# Nanobody variants against a MarR family transcriptional regulator from Actinomycetes

The target was a DNA-binding MarR family transcriptional regulator from Actinomycetes, possibly shown as a single domain.

Target sequence: MGSVADALVHISRLVDRVFADVAREQGLTPQQVHLLCLVDTGAIGMKELAEALDLEKSSLTGLVDRVARRGLITRIPDDHDRRACRVTVTDEGARVSAICHREIIRRLEALADHMADADKETLAKLAAQLSDEPDAVAAPVHTGRIHTGQK

Starting design, a nanobody: QVQLVESGGGLVQAGGSLRLSCAASRRTSDFYAMAWFRQAPGKEREFVAKIQWMYNFKTYGDSVKGRFTISRDKGKNTVYLQMDSLKPEDTAVYYCAAIESPSAYFDESSVDYWGQGTQVTVSS

Predicted complex (target, then binder):
């Protein structure tokens, strides 16, 4: 068995592939799926969204425009600042987001179908221990992103 | 059927702290999001905090931001709400909520499962 680092790199590539495949089946990029899944349980301001996606303002604006053009999200005025906007999901966006979530979870769980239940529980516990590094994992986009050449 | 059981409520002095727990009958990671809502007497239920499946992304209501922290227990079926710098205005019944599917509207209608609630009373 290789080092922990080798294992993490391999697992990261498996996860990235699942995200990429599910996104492609919906005609989206993985980054567009991430945006959709962040705004699909409540409207989020552009500043908070840029931070969550680790994007500069201009990059976020382009991403939002592209997903909005698909009819999946929309901008609404911020109740507390008329110069600001929030991003929320449309009914179609919620439908697509639910499909993506269900398929991503199903396929990620399927990666472990050959493992005993106790080993799956151990894997989940150990993975949770790794994610406890507060300052080292503040920007999760770096480890979950897949580049398919369409970016 | 999903069951959510809150605990940790009680009486506390202004400026104090409480930690609420919500035990779920399924893994909290199986839900799209877990959330806390609260309802003060005579008022509508209001959003407090949520944690989403996507990278455990956390969002907070404006009135509690910087004072409250939502988290999940790793490998267990529990979600927490750490409440610091409590104010009399935080007095309410606090409800744990689980969300199975995304919705275009984020309010109590988007919640699929509710807990029974736990009372938090902050005295001045």
């Amino acid at each position: 068995m290789g080092s922990v680092a080798d294992a993490l790199v391999h697992i990261s590539r498996l996860v990235d592939r699942v995200f990429a495949d599910v996104a492609r089946e919906q005609g989206l990029t993985p980054q567009q799926v991430h945006l959709l899944c962040l705004v699909d349980t409540g409207a989020i301001g552009m500043k908070e969204l840029a931070e969550a996606l680790d994007l500069e303002k201009s990059s976020l604006t382009g991403l939002v425009d592209r997903v909005a053009r698909r009819g999946l999200i929309t901008r609404i005025p911020d109740d507390h600042d008329r110069r600001a906007c929030r991003v929320t999901v449309t009914d179609e966006g919620a439908r697509v987001s639910a499909i993506c979530h269900r398929e991503i979870i199903r396929r990620l769980e399927a990666l472990a179908d050959h493992m005993a239940d106790a080993d799956k529980e151990t894997l989940a516990k150990l993975a949770a221990q790794l994610s406890d590094e507060p300052d080292a994992v503040a920007a999760p986009v770096h480890t979950g992103r897949i580049h398919t050449g369409q970016k | 059927q999903v069951q959510l059981v809150e605990s940790g409520g009680g009486l506390v002095q202004a400026g104090g702290s409480l930690r609420l727990s919500c035990a779920a009958s399924r893994r909290t990671s199986d839900f799209y999001a877990m959330a806390w809502f609260r309802q003060a007497p005579g008022k509508e239920r209001e959003f407090v905090a949520k944690i989403q499946w996507m990278y455990n992304f956390k969002t907070y209501g404006d009135s509690v931001k910087g004072r409250f922290t939502i988290s999940r227990d790793k490998g267990k079926n529990t979600v927490y709400l750490q409440m610091d710098s409590l104010k009399p205005e935080d007095t309410a019944v606090y409800y744990c909520a689980a969300i199975e599917s995304p919705s275009a509207y984020f309010d109590e209608s988007s919640v699929d499962y509710w807990g029974q609630g736990t009372q938090v009373t902050v005295s001045s």

Structures and effects on binding alike were computed, not measured. Residues are numbered sequentially along each chain.

## 1. Lys50His/Trp53Ile

The first variant changed Lys50 to His and Trp53 to Ile, both in CDR2, and was about as likely to bind as the starting design, by the model. The starting design therefore remained the working design. Lys50 had hydrogen-bonded to the side chain and backbone of the target's Thr41; His50 kept only the side-chain bond, along with packing. Trp53 had covered the target's Cys37, His101, Ile104 and Ile105, whereas Ile53 held no steady contact. The pose shifted, and the binder's Met54 moved onto His101, Ile104 and Ile105, which may have made up for the lost tryptophan.

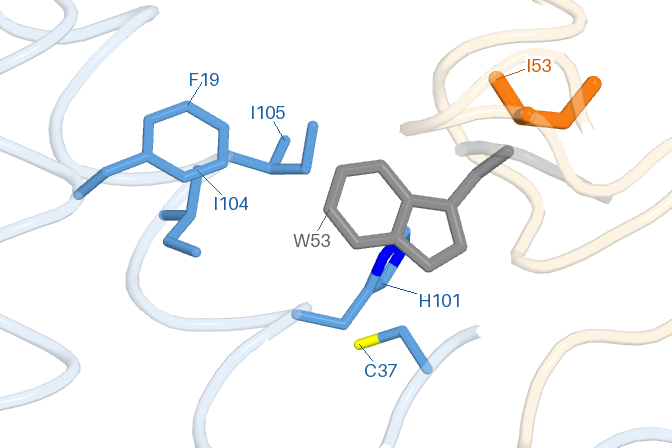
Close-up of Trp53Ile, with the old side chain in gray, the new one in orange and target residues including Cys37, His101, Ile104 and Ile105 in blue. In every panel, a dashed line is a polar contact in that particular model; only those that persist from model to model count as bonds in the text.

## 2. Tyr55Arg

Changing Tyr55 in CDR2 to Arg made the variant less likely to bind, by the model, and the starting design stayed the working design. Tyr55 had both hydrogen-bonded to the target's His34 and rested against it. Arg55 found no lasting partner on the target. As the pose shifted, the binder's Trp53 gained a hydrogen bond to His101, but Pro102 lost its contact with Ala94. The likely cost was the aromatic ring that had lain on His34.

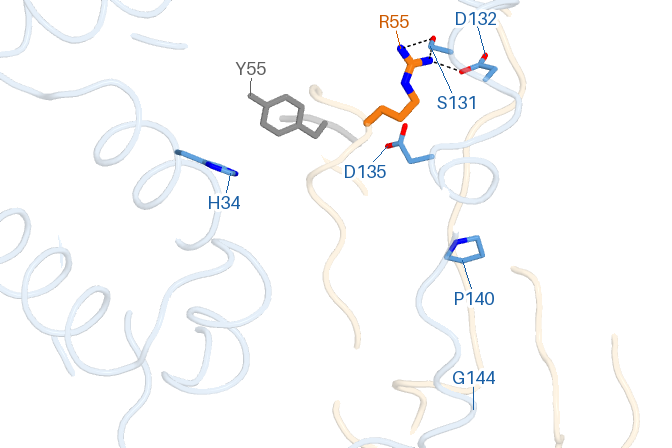
Close-up of Tyr55Arg beside target residues including His34, Asp132 and Asp135.

## 3. Met54Asn

With Met54 in CDR2 changed to Asn, the variant was far less likely to bind, by the model; the working design was not replaced. Met54 had nestled against the target's Phe19, His34 and Cys37, a largely greasy patch. The model could not place the Asn54 variant on the target with confidence, so the fate of those contacts is unknown. A plausible reason is that asparagine, shorter and polar, was a poor substitute for a long, greasy side chain here.

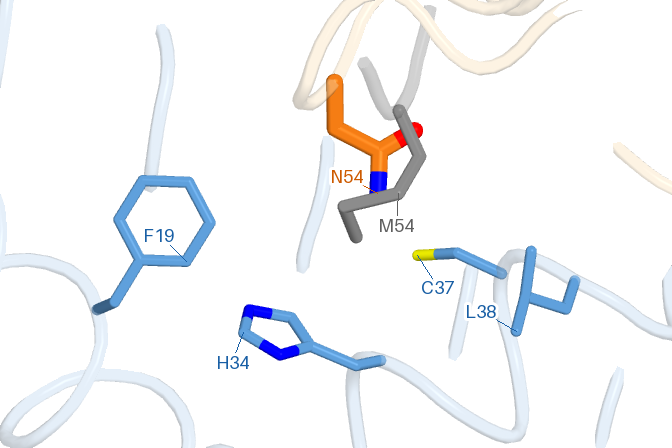
Close-up of Met54Asn beside the target's Phe19, His34, Cys37 and Leu38.

## 4. Phe106Leu

The next change, Phe106 to Leu in CDR3, gave a variant more likely to bind, by the model, and it became the working design. Both side chains lay against the target's Thr41 and Gly42, so the contacts at this position do not explain the gain. Elsewhere, the binder's Tyr32 exchanged a hydrogen bond to Ser97 for one to the backbone of Cys37, and Met54 reached Leu38. At most, the result suggests that the full bulk of phenylalanine was not needed at this spot.

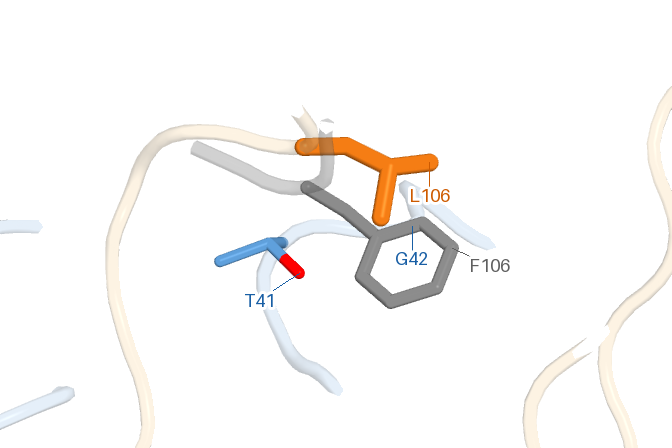
Close-up of Phe106Leu beside the target's Thr41 and Gly42.

## 5. Phe57Pro

Phe57, in CDR2, was changed to Pro, and the variant was far less likely to bind than the working design, by the model, so it was set aside. Phe57 had covered the target's Leu38, Ile44 and Ala52; Pro57 touched only Leu38. The pose shifted too. The binder's Tyr32 lost its bond to the Cys37 backbone, Trp53 left Cys37 and Met54 left His34, while Met54 gained His101 and Tyr55 gained Phe19. Proline's smaller side chain probably covered too little of this greasy surface.

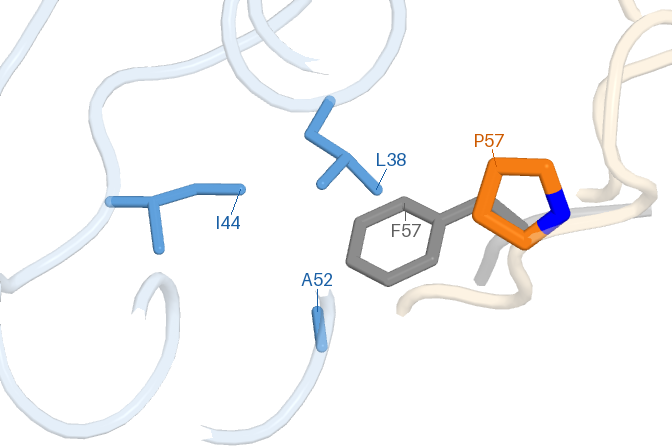
Close-up of Phe57Pro beside the target's Leu38, Ile44 and Ala52.

## 6. Trp53Lys

Replacing Trp53 in CDR2 with Lys left the variant far less likely to bind, by the model, and the working design stood. Trp53 had spread over the target's Cys37, His101, Ile104 and Ile105. No trustworthy placement was obtained for the Lys53 variant, so its contacts cannot be described. The probable difficulty was a charged side chain where the two isoleucines offered nothing to pair with it.

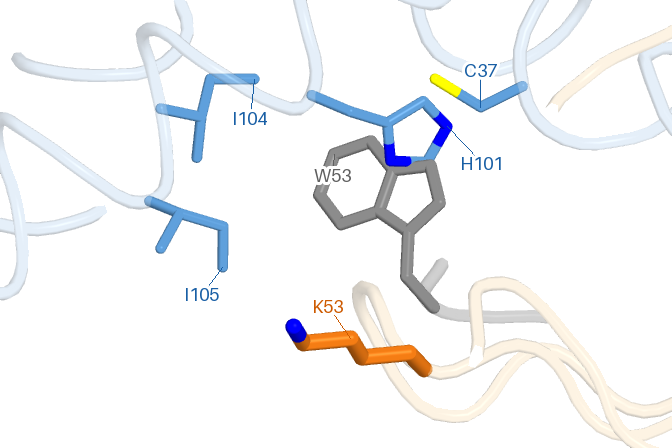
Close-up of Trp53Lys beside the target's Cys37, His101, Ile104 and Ile105.

## 7. Lys50Arg

Here Lys50 in CDR2 became Arg, and the variant was less likely to bind, by the model; the working design was retained. Lys50 had formed a salt bridge with the target's Asp40 and a hydrogen bond to Thr41. Arg50 instead bonded to the backbone of Thr41 and rested against that residue, without the salt bridge. In the shifted pose, the backbone of the binder's Ala104 gained a bond to Thr88, but Tyr32 lost the Cys37 backbone, Trp53 lost Ile104 and Pro102 lost Ser97. Since arginine is also positive, charge alone was evidently not enough; its larger size may have mattered.

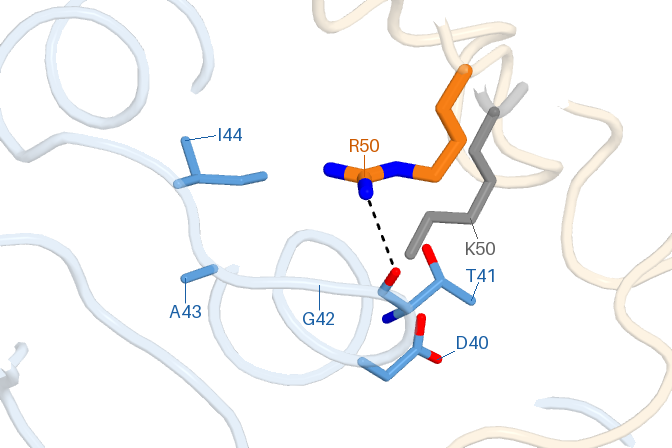
Close-up of Lys50Arg beside target residues including Asp40, Thr41 and Gly42.

## 8. Lys50Phe/Thr59Gln

This variant combined two CDR2 changes, Lys50 to Phe and Thr59 to Gln, and was far less likely to bind, by the model, leaving the working design in place. Phe50 still lay on the target's Thr41 but gave up the salt bridge to Asp40 and the hydrogen bond to Thr41. Thr59 had only grazed Gly42, and Gln59 merely grazed Gly42, Ala43 and Ile44. The pose shifted, and Trp53 came away from Cys37 and Ile104. Phenylalanine has no charge to answer Asp40, a likely part of the loss, though the two changes were not tested apart.

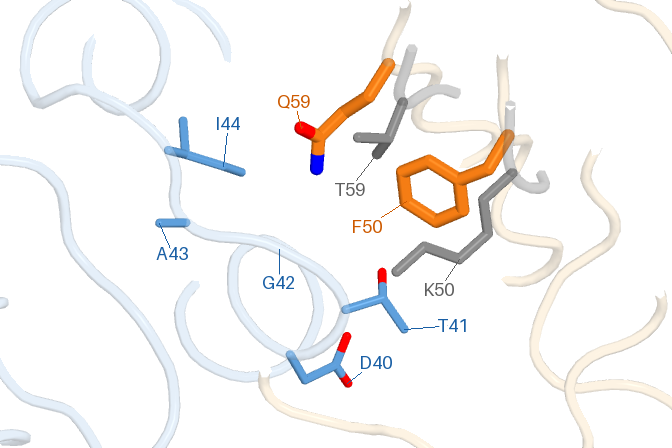
Close-up of Lys50Phe/Thr59Gln beside target residues including Asp40, Thr41, Gly42 and Ile44.

## 9. Trp53Ile

Trp53 was again changed to Ile, this time alone and in the working design with Leu106; by the model, the variant was far less likely to bind and was not kept. Trp53's contacts with the target's Cys37, His101, Ile104 and Ile105 were gone, and Ile53 made no steady ones. Met54 also lost His34 and Cys37, and Gln52 lost its bond to the Cys37 backbone, while Tyr55 gained Phe19. Isoleucine is greasy but much smaller, so lost coverage is a reasonable explanation. The milder result with His50 came in a different background, so histidine cannot be credited with a rescue.

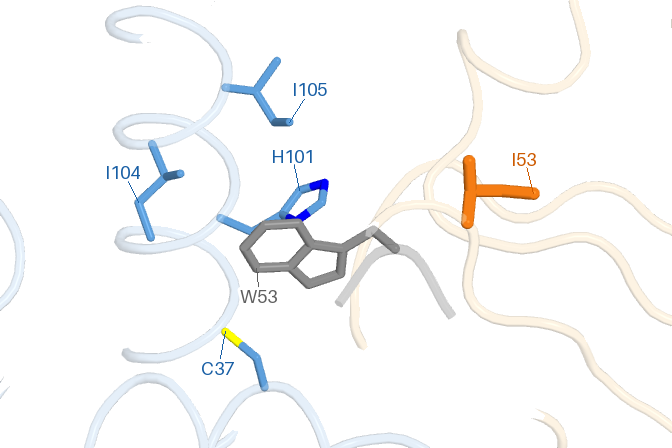
Close-up of Trp53Ile in the Leu106 background, beside the target's Cys37, His101, Ile104 and Ile105.

## 10. Ser103Glu

Ser103, in CDR3, was changed to Glu, which made the variant far less likely to bind, by the model; the working design remained unchanged. Serine had made only marginal contact with the target's Asp40, Thr41, Val89 and Ala94, and glutamate brushed the same four residues. The contact pattern therefore says little, but the chemistry offers a hint: a new negative charge close to Asp40 would be expected to be repelled.

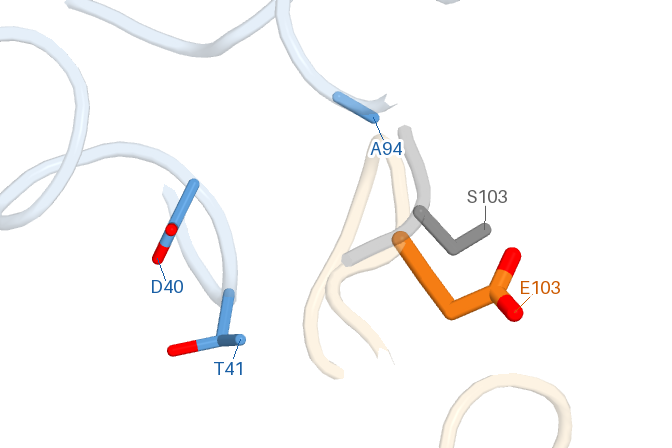
Close-up of Ser103Glu beside the target's Asp40, Thr41 and Ala94.

## 11. Pro102Leu

When Pro102 in CDR3 was changed to Leu, the variant became far less likely to bind, by the model, and it was not carried forward. Pro102 had rested on the target's Ala94, Ser97 and Ala98, small residues on a helix. The Leu102 variant had no reliable predicted placement, so its contacts are unknown. Leucine is greasy as well, which makes the loss of proline's compact, rigid shape a likelier reason than any change in polarity.

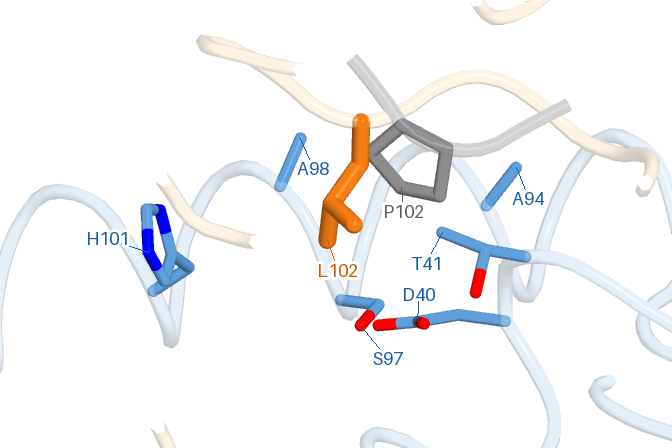
Close-up of Pro102Leu beside target residues including Ala94, Ser97 and Ala98.

## 12. Tyr55His

Changing Tyr55 in CDR2 to His yielded a variant less likely to bind, by the model, so the working design was kept. His55 preserved both the hydrogen bond to the target's His34 and the packing against it, although the pose shifted. The listed contacts thus do not account for the loss. Histidine's smaller ring may simply have covered less of the surface than tyrosine's.

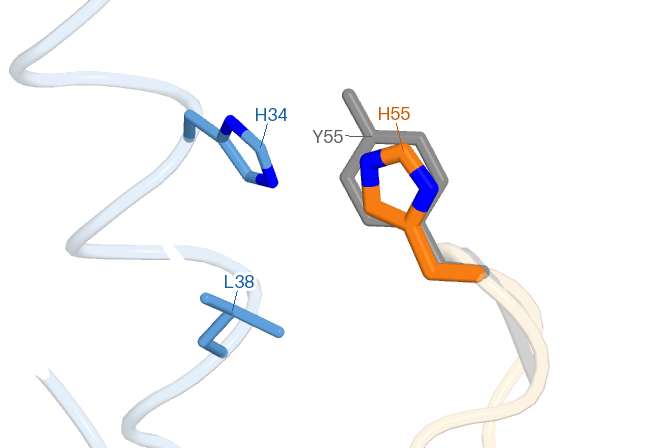
Close-up of Tyr55His beside the target's His34 and Leu38.

## 13. Ser103Val

Ser103 in CDR3 was next changed to Val; the variant was more likely to bind, by the model, and became the new working design. Where serine had only skimmed the target, Val103 lay against Thr41, and its backbone hydrogen-bonded with the backbones of Asp40 and Gly42. In the shifted pose, the binder's Ala33 reached Thr41 and Met54 reached His101 and Ile104. Tyr32 lost the Cys37 backbone, and Trp53 lost Cys37 and Ile104. An uncharged, greasy side chain appeared to suit the place beside Thr41.

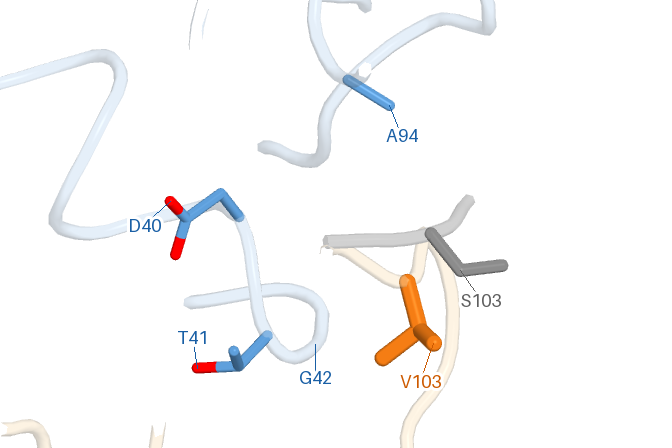
Close-up of Ser103Val beside the target's Asp40, Thr41, Gly42 and Ala94.

## 14. Phe57Tyr

With Phe57 in CDR2 changed to Tyr, the variant was less likely to bind, by the model, than the working design, which was retained. Tyr57 kept all three of phenylalanine's contacts, with the target's Leu38, Ile44 and Ala52. The pose shifted, however: Met54 lost His101 and Ile104, and Tyr55 lost Phe19, while Trp53 regained Ile104. The added hydroxyl was probably unwelcome among greasy neighbors.

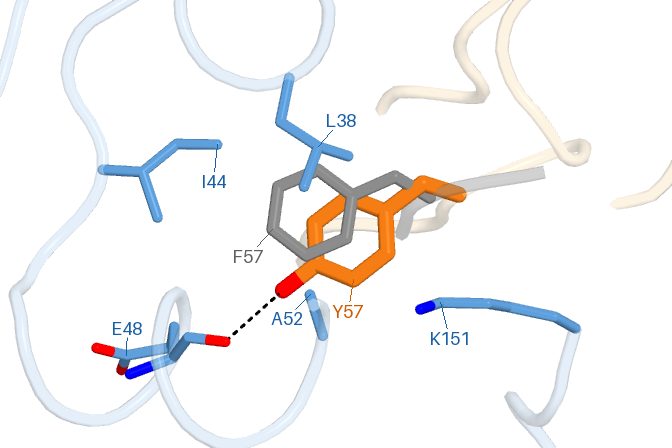
Close-up of Phe57Tyr beside target residues including Leu38, Ile44 and Ala52.

## 15. Tyr55Leu

Tyr55 in CDR2 was changed to Leu, and this variant too was less likely to bind, by the model; the working design did not change. By now Tyr55 lay against the target's Phe19, His34 and Leu38, and Leu55 held none of them steadily. Gln52 gained a bond to the Leu38 backbone and Phe57 touched Glu48, but Met54 lost His101 and Ile104, and Pro102 lost Asp40. Leucine is greasy but lacks an aromatic ring, which may be what this position needed.

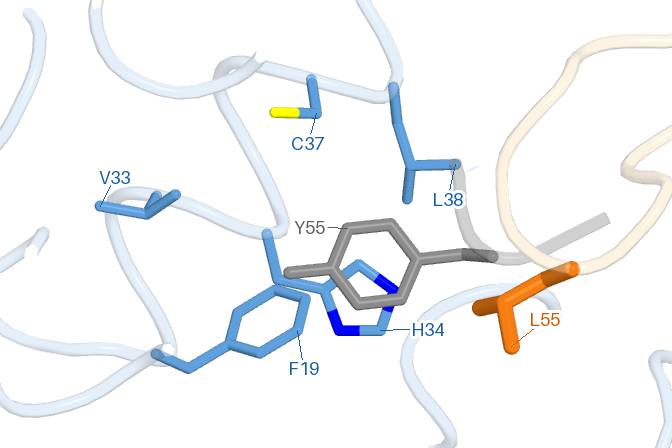
Close-up of Tyr55Leu beside target residues including Phe19, His34 and Leu38.

## 16. Tyr32Arg

A change in CDR1, Tyr32 to Arg, made the variant more likely to bind, by the model, and it was adopted as the working design. Arg32 kept tyrosine's packing on the target's Asp40, Thr41 and His101, and added a salt bridge with Asp40 and a hydrogen bond to His101. The pose shifted, and Pro102 lost Asp40. Pairing a positive side chain with the negative Asp40 is the likeliest source of the gain.

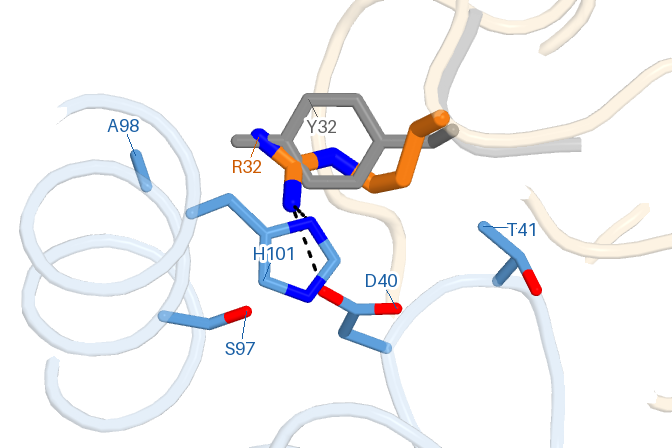
Close-up of Tyr32Arg beside target residues including Asp40, Thr41 and His101.

## 17. Trp53Pro/Met54Leu

Two neighboring CDR2 residues were changed together, Trp53 to Pro and Met54 to Leu, and the variant was more likely to bind, by the model, replacing the working design. Trp53 had by then kept only the target's Ile105, and Pro53 made no steady contact. Leu54 held the same partners as Met54: Phe19, His101 and Ile104. In the shifted pose, the framework residue Lys74 gained a hydrogen bond to Ser131. Tryptophan perhaps had little left to lose, but neither change was tested alone.

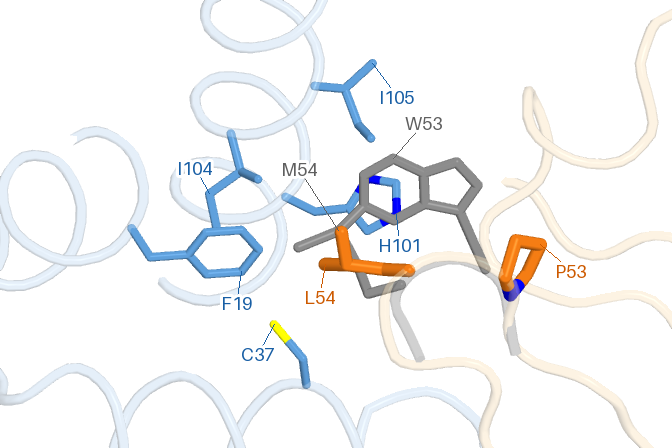
Close-up of Trp53Pro/Met54Leu beside target residues including Phe19, His101, Ile104 and Ile105.

This last variant was the best overall, far more likely to bind than the starting design, by the model. It carried Tyr32Arg, Trp53Pro, Met54Leu, Ser103Val and Phe106Leu.

Final design: QVQLVESGGGLVQAGGSLRLSCAASRRTSDFRAMAWFRQAPGKEREFVAKIQPLYNFKTYGDSVKGRFTISRDKGKNTVYLQMDSLKPEDTAVYYCAAIESPVAYLDESSVDYWGQGTQVTVSS

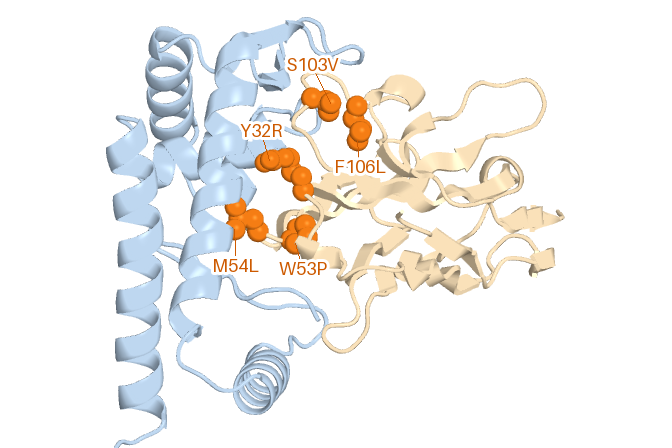
The whole final complex, with the target in pale blue, the binder in pale orange and the side chains that differ from the start as orange spheres.

## What this target wants from a binder

The predictions favored a binder that joined a greasy CDR2 to positive charge near the target's Asp40. Position 57 called for phenylalanine over Leu38, Ile44 and Ala52; proline and tyrosine both fared worse. Position 55 favored tyrosine over arginine, histidine and leucine. Position 54 needed a greasy side chain: asparagine did badly, while leucine served well alongside Pro53.

Position 53 depended on its surroundings. Isoleucine alone and lysine were strongly disfavored while tryptophan was well packed, yet proline was tolerated, with Leu54, once most of those contacts had gone.

Around Asp40, arginine was favored at position 32 and lysine at 50, where even arginine was worse. At 103, valine was favored and glutamate strongly disfavored, so added negative charge there is best avoided. Proline at 102 was preferred to leucine, and leucine at 106 to phenylalanine, for reasons the contacts leave open.

Three predicted salt bridges, Arg27 with the target's Glu109, Lys65 with Glu48 and Lys74 with Asp132, were never tested by a change, but keeping them seems prudent.